Side-chain swaps in an antibody Fv against an acyl carrier protein

The starting design was an antibody Fv that sat against an acidic, largely helical face of an acyl carrier protein from a Clostridiaceae bacterium. All structures and binding outcomes here were computed, and none was measured.

Target: MKMPNQAKESIAKIVSGALAAVTGQSEDQFNEHTDLIRDLDMDSLALYELVIELEEHYHLQITDEDIDRIKTMGDIISFIGRKLDPGAK

Starting design: VH: EVQLVESGPGLVKPSETLSLTCTVSRFSISFQTWTWIRQPPGKGLEWIGGIDDLRDTTYSSWAKSRVTISVDTSKNQFSLKLSSVTAADTAVYYCARVILRRDRGLFIINLWGQGTLVTVSS VL: DIQMTQSPSSLSASVGDRVTITCQSIKSINDNTLGWYQQKPGKAPKLLIYEASSLRSGVPSRFSGSGSGTDFTLTISSLQPEDFATYYCAGYDDDSGVSTFGQGTKVEIK

Numbering runs sequentially along each chain and follows no antibody scheme. Heavy-chain CDR-H3 covered target L45, Y48 and I52, with R101 and R104 forming salt bridges to target D64. Heavy-chain CDR-H1 lay along target I52, E53, E56 and H59, while light-chain Y50, R56 and S57 met the target between D43 and E49. Each design was made from the best one so far, called the template, and compared with it.

Design 1. With heavy-chain F31L and I108V, predicted affinity rose. In CDR-H1, L31 kept the phenylalanine's contact with target H59 and also reached E56. In CDR-H3, the shorter V108 still rested against target L45. Heavy-chain R101 and R104 lost their hydrogen bonds to the target I62 backbone and Y48, respectively. The flexible leucine may have fitted better than a flat ring, but neither swap was tested alone. This design became the template.

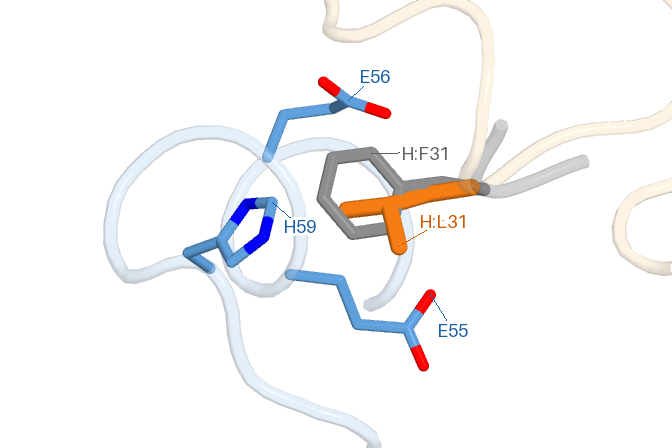
Heavy-chain F31L near target E55, E56 and H59, with the old side chain gray, the new one orange and target residues blue. Dashes in these pictures mark polar contacts in a single prediction; the description keeps to bonds found in a majority of the models.

Design 2. Heavy-chain S28Y with light-chain Y50F and L55V made the Fv less likely to bind, by the model. Light-chain framework residue Y50 had hydrogen-bonded to target D43 and the backbone of S44 and L45. Phenylalanine, lacking the hydroxyl, gave up these bonds and offered no extra surface in return, a plausible cost. Heavy-chain Y28 traded a backbone hydrogen bond to target E56 for contact with H59, and light-chain position 55 only grazed target D43 either way. The template was kept.

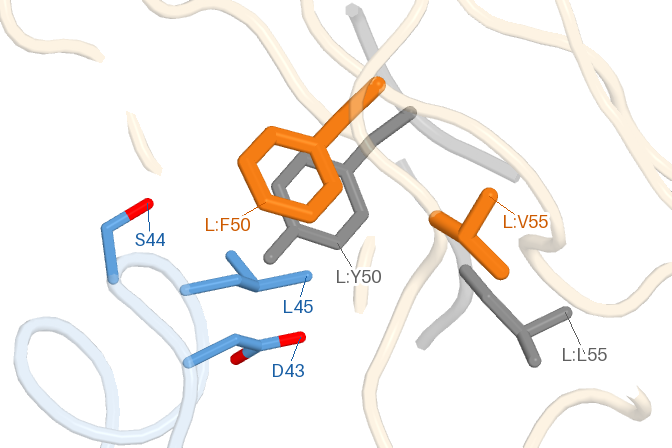
Light-chain Y50F and L55V beside target D43, S44 and L45.

Design 3. Heavy-chain R97K, D103N and N110S were combined with light-chain Y50Q, and predicted affinity fell sharply. The Fv could not be placed reliably, so only the old contacts offered clues. Heavy-chain R97 had touched target I52, D103 had sat near the similarly charged D64, and N110 had hydrogen-bonded to E49. Serine may have been too short for that bond, and light-chain Q50 offered no ring to target L45. The swaps were dropped.

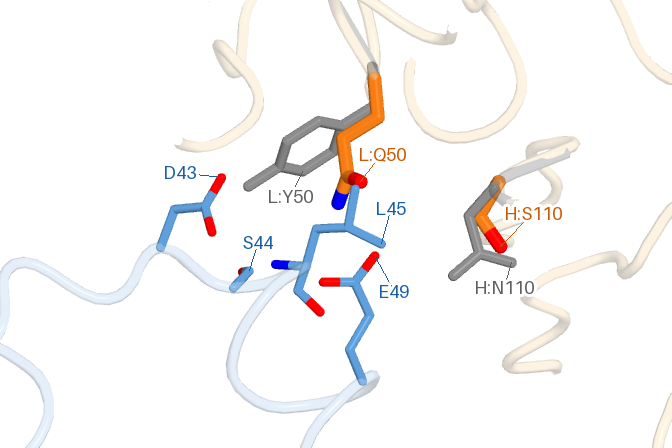
Light-chain Y50Q and heavy-chain N110S laid onto the template's pose, with target D43, S44, L45 and E49.

Design 4. Predicted affinity fell with heavy-chain F27N, S28K and R101V plus light-chain S57R. Heavy-chain N27 hydrogen-bonded to target E56 but lost the ring's contacts with I52 and E53. Heavy-chain V101 still touched target Y48 but could form no salt bridge to D64. There were gains too, as heavy-chain K28 bonded to target H59 and light-chain R57 to the backbone of target V22 and T23. These apparently did not make up for shrinking the large side chains at heavy-chain 27 and 101, and the template stayed.

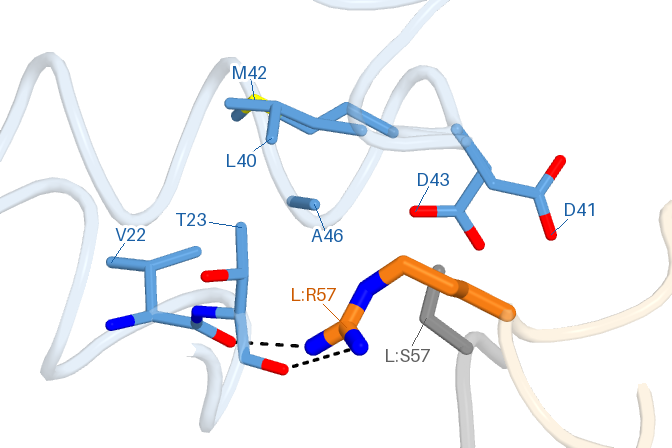
Light-chain S57R with target V22, T23, D41 and D43.

Design 5. Heavy-chain I99V, R101E and L106F with light-chain S57T left the Fv much less likely to bind, by the model. No dependable pose emerged. In the template, heavy-chain I99 lay against target E49 and I52, L106 lay against Y48, and light-chain S57 bonded to target D43 through its backbone. R101E replaced the salt-bridge partner of target D64 with another acid, so repulsion was a reasonable suspect, though unproven. Nothing was carried forward.

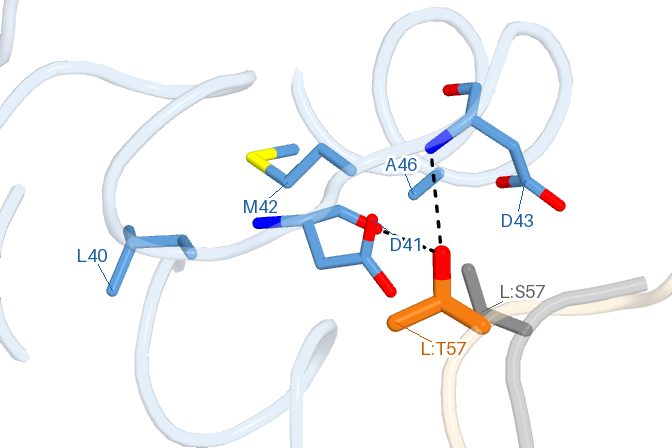
Light-chain S57T next to target D41, M42 and D43.

Design 6. Heavy-chain I99S and N110Q, together with light-chain L55F and S57A, brought a steep fall in predicted affinity. The placement was again uncertain. Serine at heavy-chain 99 removed most of the nonpolar side chain that had met target I52, and the longer Q110 may have disturbed the hydrogen bond to target E49. The light-chain swaps, both near target D43, could also have contributed. The template was unchanged.

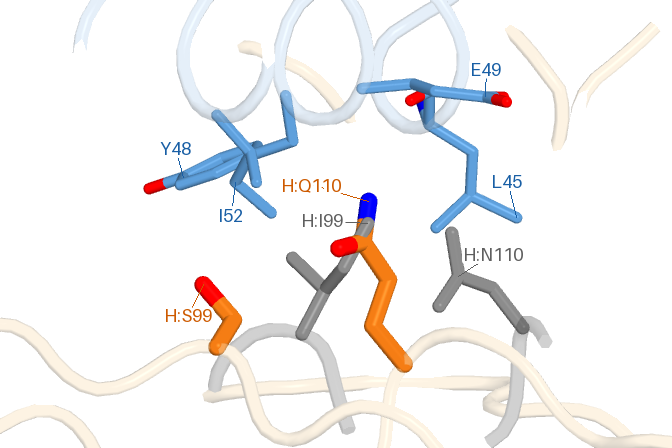
Heavy-chain I99S and N110Q with target L45, Y48, E49 and I52.

Design 7. Heavy-chain I99L, L100I and L106M left predicted affinity about level. L99 kept target I52 and exchanged E49 for Y48, M106 held Y48 as leucine had, and position 100 had no consistent partner in either form. Heavy-chain R104 regained its bond to target Y48, while Q32 lost touch with I52. These CDR-H3 positions seemed to tolerate aliphatic side chains of similar size. With no clear gain, the template was retained.

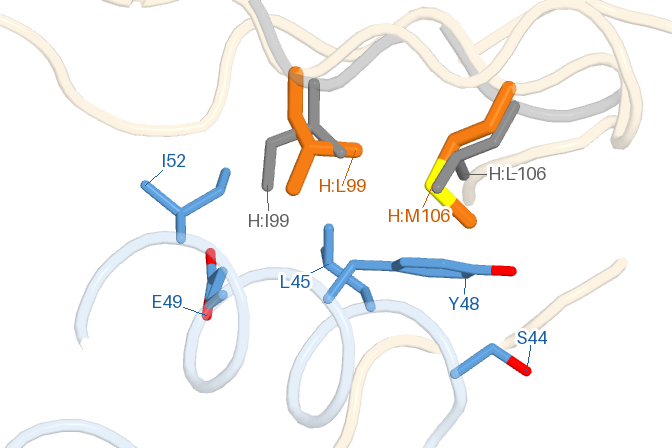
Heavy-chain I99L and L106M with target L45, Y48, E49 and I52.

Design 8. Heavy-chain Q32N, R97K and R101W with light-chain Y50W made the Fv more likely to bind, by the model. The pose shifted. Heavy-chain W101 gave up the salt bridge to target D64 but spread over Y48, V51 and I52, a nonpolar patch suited to a broad indole ring. Heavy-chain N32 and K97 both left target I52, N32 to hydrogen-bond with E53 and K97 to form a salt bridge with E49. Light-chain W50 lost the tyrosine's hydrogen bonds but lay across target S44, L45 and Y48, and heavy-chain R26 moved toward target A20 and A21. Rings on nonpolar surface and polar groups on acids appeared to be a better match, although no single swap could be credited. This design became the template.

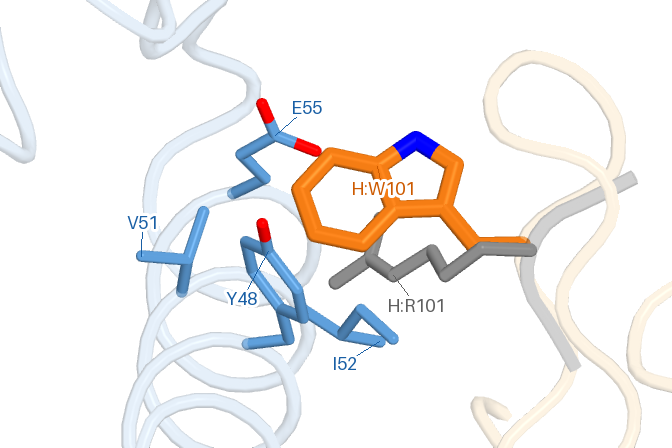
Heavy-chain R101W, with the earlier binder laid onto the new pose, and target Y48, V51, I52 and E55.

Design 9. Predicted affinity dropped steeply with heavy-chain K97N and light-chain W50V and R56L. The model settled on no trustworthy arrangement. The swaps removed the charges that had paired heavy-chain K97 with target E49 and light-chain R56 with target D43, along with the ring over target S44, L45 and Y48. Any of these losses could have mattered, and the design was set aside.

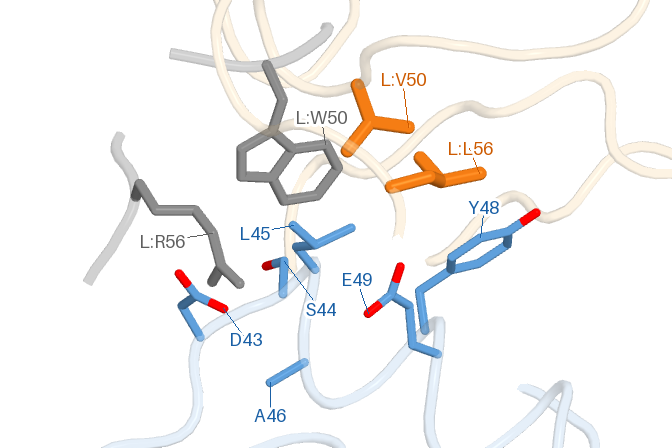
Light-chain W50V and R56L with target D43, S44, L45 and Y48.

Design 10. Heavy-chain L100K, D103P and F107Y raised predicted affinity. Direct contacts explained little, since K100 only brushed target I52, P103 only brushed D64, and Y107 had no regular partner. Elsewhere, heavy-chain S28 gained a backbone hydrogen bond to target E53 and contact with E56, while R26 lost its bonds to the target A20 and Q25 backbone. Adding a lysine and removing an aspartate may have suited the acidic target, and proline may have stiffened CDR-H3. All three swaps entered the template.

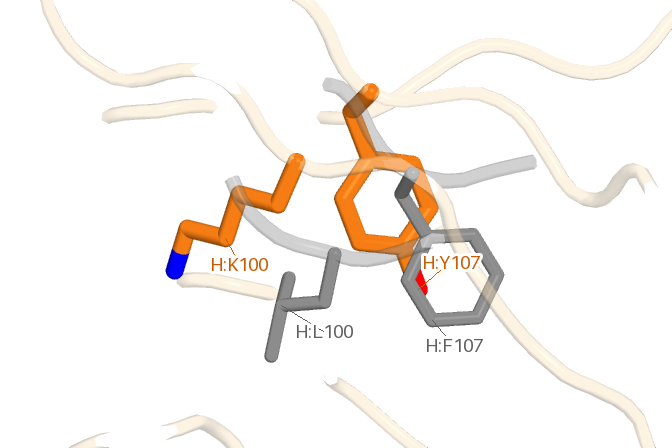
Heavy-chain L100K and F107Y, with no target residue near enough to be drawn.

Design 11. The Fv was less likely to bind, by the model, after heavy-chain K100M and R104V and light-chain S57H. Heavy-chain R104 had hydrogen-bonded to target Y48 and lain against D64, whereas valine hardly reached either. M100 stayed as peripheral as the lysine. Light-chain H57 kept the serine's bonds to target D41 and D43 and added contact with M42. The loss therefore pointed toward R104 or the reduced positive charge, and the template stood.

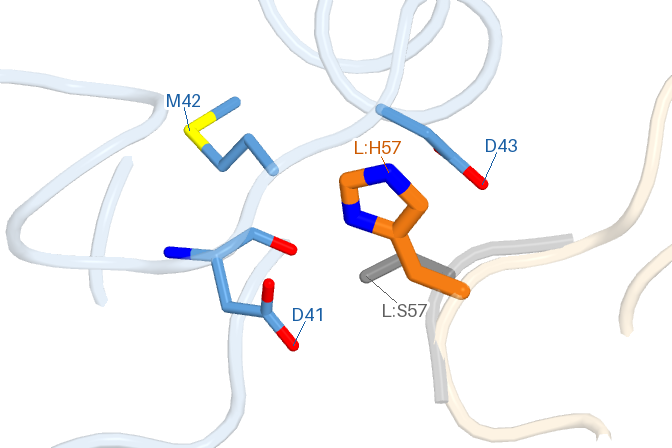
Light-chain S57H with target D41, M42 and D43.

Design 12. Heavy-chain L31I and P103G with light-chain S57E lowered predicted affinity sharply. Light-chain E57 kept the backbone bond to target D43 but lost the bonds to D41 and placed a negative charge beside it, a likely source of repulsion. Heavy-chain I31 touched target E53 and E56 instead of E55 and E56, and G103 may have loosened the loop. Heavy-chain Q3 and S28 also lost their bonds to target A21 and E53. These swaps were discarded.

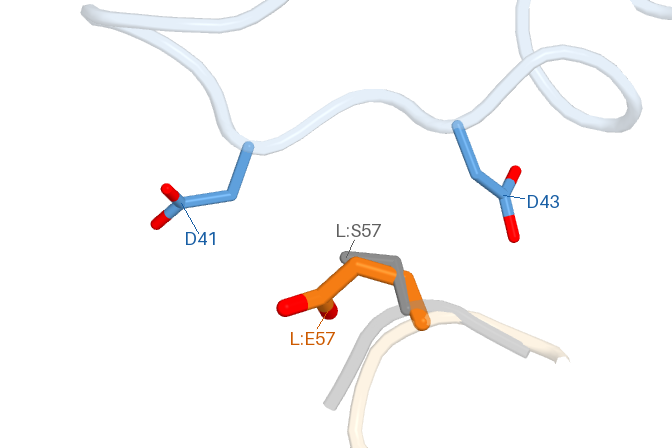
Light-chain S57E beside target D41 and D43.

Design 13. With heavy-chain S30Y, L31I, I99Y and W101Q, the Fv was far less likely to bind, by the model. Its position could not be established. In the template, W101 covered target Y48, V51, I52, E55, I62 and I67 and hydrogen-bonded to D64, a reach that glutamine could hardly match. Tyrosine may also have been too bulky where I99 met target L45 and E49, or where S30 bonded to E56. The template was left as it was.

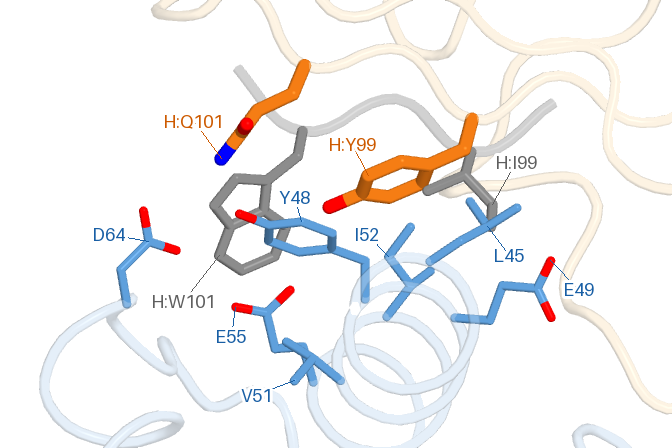
Heavy-chain W101Q and I99Y with target L45, Y48, E49, V51 and I52.

Design 14. A large fall in predicted affinity followed heavy-chain F27K and light-chain W50F, L55Y and S57N. Heavy-chain K27 formed a salt bridge with target E53 but abandoned the ring's contacts with A21, V22 and E49, and neighboring R26 lost target A20 and A21. Light-chain F50 kept only target L45, N57 lost a bond to D41, and Y55 stayed at the margin. The new charge pair apparently could not replace the lost aromatic surface, and no swap was kept.

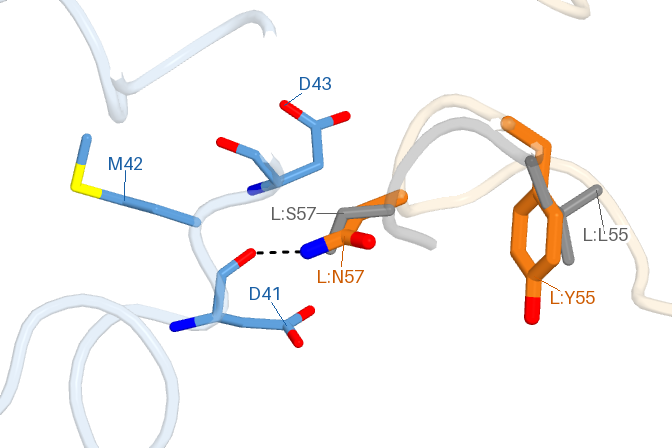
Light-chain S57N and L55Y with target D41, M42 and D43.

Design 15. Heavy-chain N110D and light-chain R56G made the Fv much less likely to bind, by the model. Heavy-chain D110 turned a hydrogen bond with target E49 into a close pairing of negative charges. Light-chain G56 lost both the salt bridge to target D43 and the contact with L45. Each swap made the Fv more negative against an acidic surface, so both probably contributed. The template was kept.

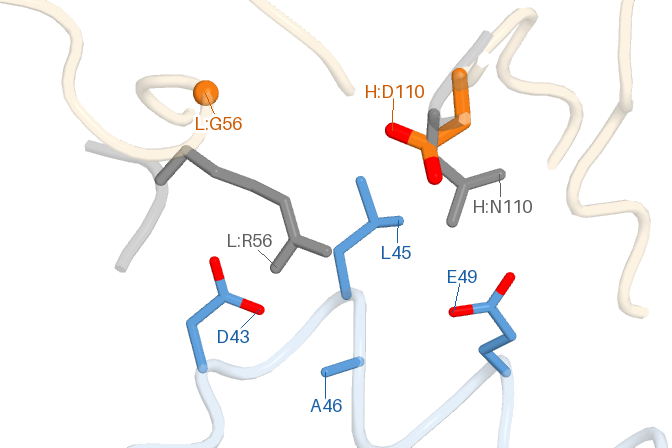
Heavy-chain N110D and light-chain R56G with target D43, L45, A46 and E49.

Design 10 was the best overall, with a confidently modelled interface and a predicted affinity far above that of the start. It carried heavy-chain F31L, Q32N, R97K, L100K, R101W, D103P, F107Y and I108V, and light-chain Y50W.

Final design: VH: EVQLVESGPGLVKPSETLSLTCTVSRFSISLNTWTWIRQPPGKGLEWIGGIDDLRDTTYSSWAKSRVTISVDTSKNQFSLKLSSVTAADTAVYYCAKVIKWRPRGLYVINLWGQGTLVTVSS VL: DIQMTQSPSSLSASVGDRVTITCQSIKSINDNTLGWYQQKPGKAPKLLIWEASSLRSGVPSRFSGSGSGTDFTLTISSLQPEDFATYYCAGYDDDSGVSTFGQGTKVEIK

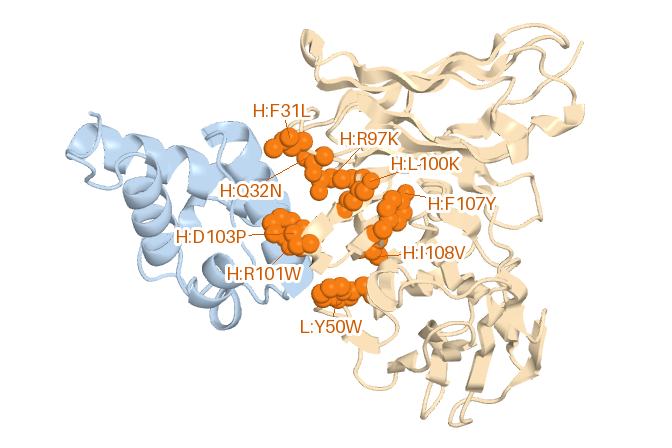
The final complex, with the target pale blue, the binder pale orange and side chains that differ from the start shown as orange spheres.

Because swaps were always made in groups, the preferences at single positions are inferences. The predictions favored a binder that covers this target's nonpolar patches with large rings: tryptophan at heavy-chain 101 over target Y48, V51 and I52, phenylalanine at heavy-chain 27 against target A21 and V22, and tryptophan at light-chain 50 against target S44 and L45. Medium-sized aliphatic residues at heavy-chain 99, 106 and 108 filled in around target L45 and Y48.

For the surrounding acids, the predictions favored positive charges or hydrogen-bond donors. Heavy-chain K97 and N110 served target E49, N32 served E53, S30 served E56, and R104 bonded to Y48 beside D64. Light-chain R56 and S57 served target D43 and D41. The changes to avoid, by the model, were acids at heavy-chain 101 or 110 or light-chain 57, removal of the basic side chains at heavy-chain 97 or 104 or light-chain 56, and shrinking the rings, even in exchange for a new hydrogen bond or salt bridge.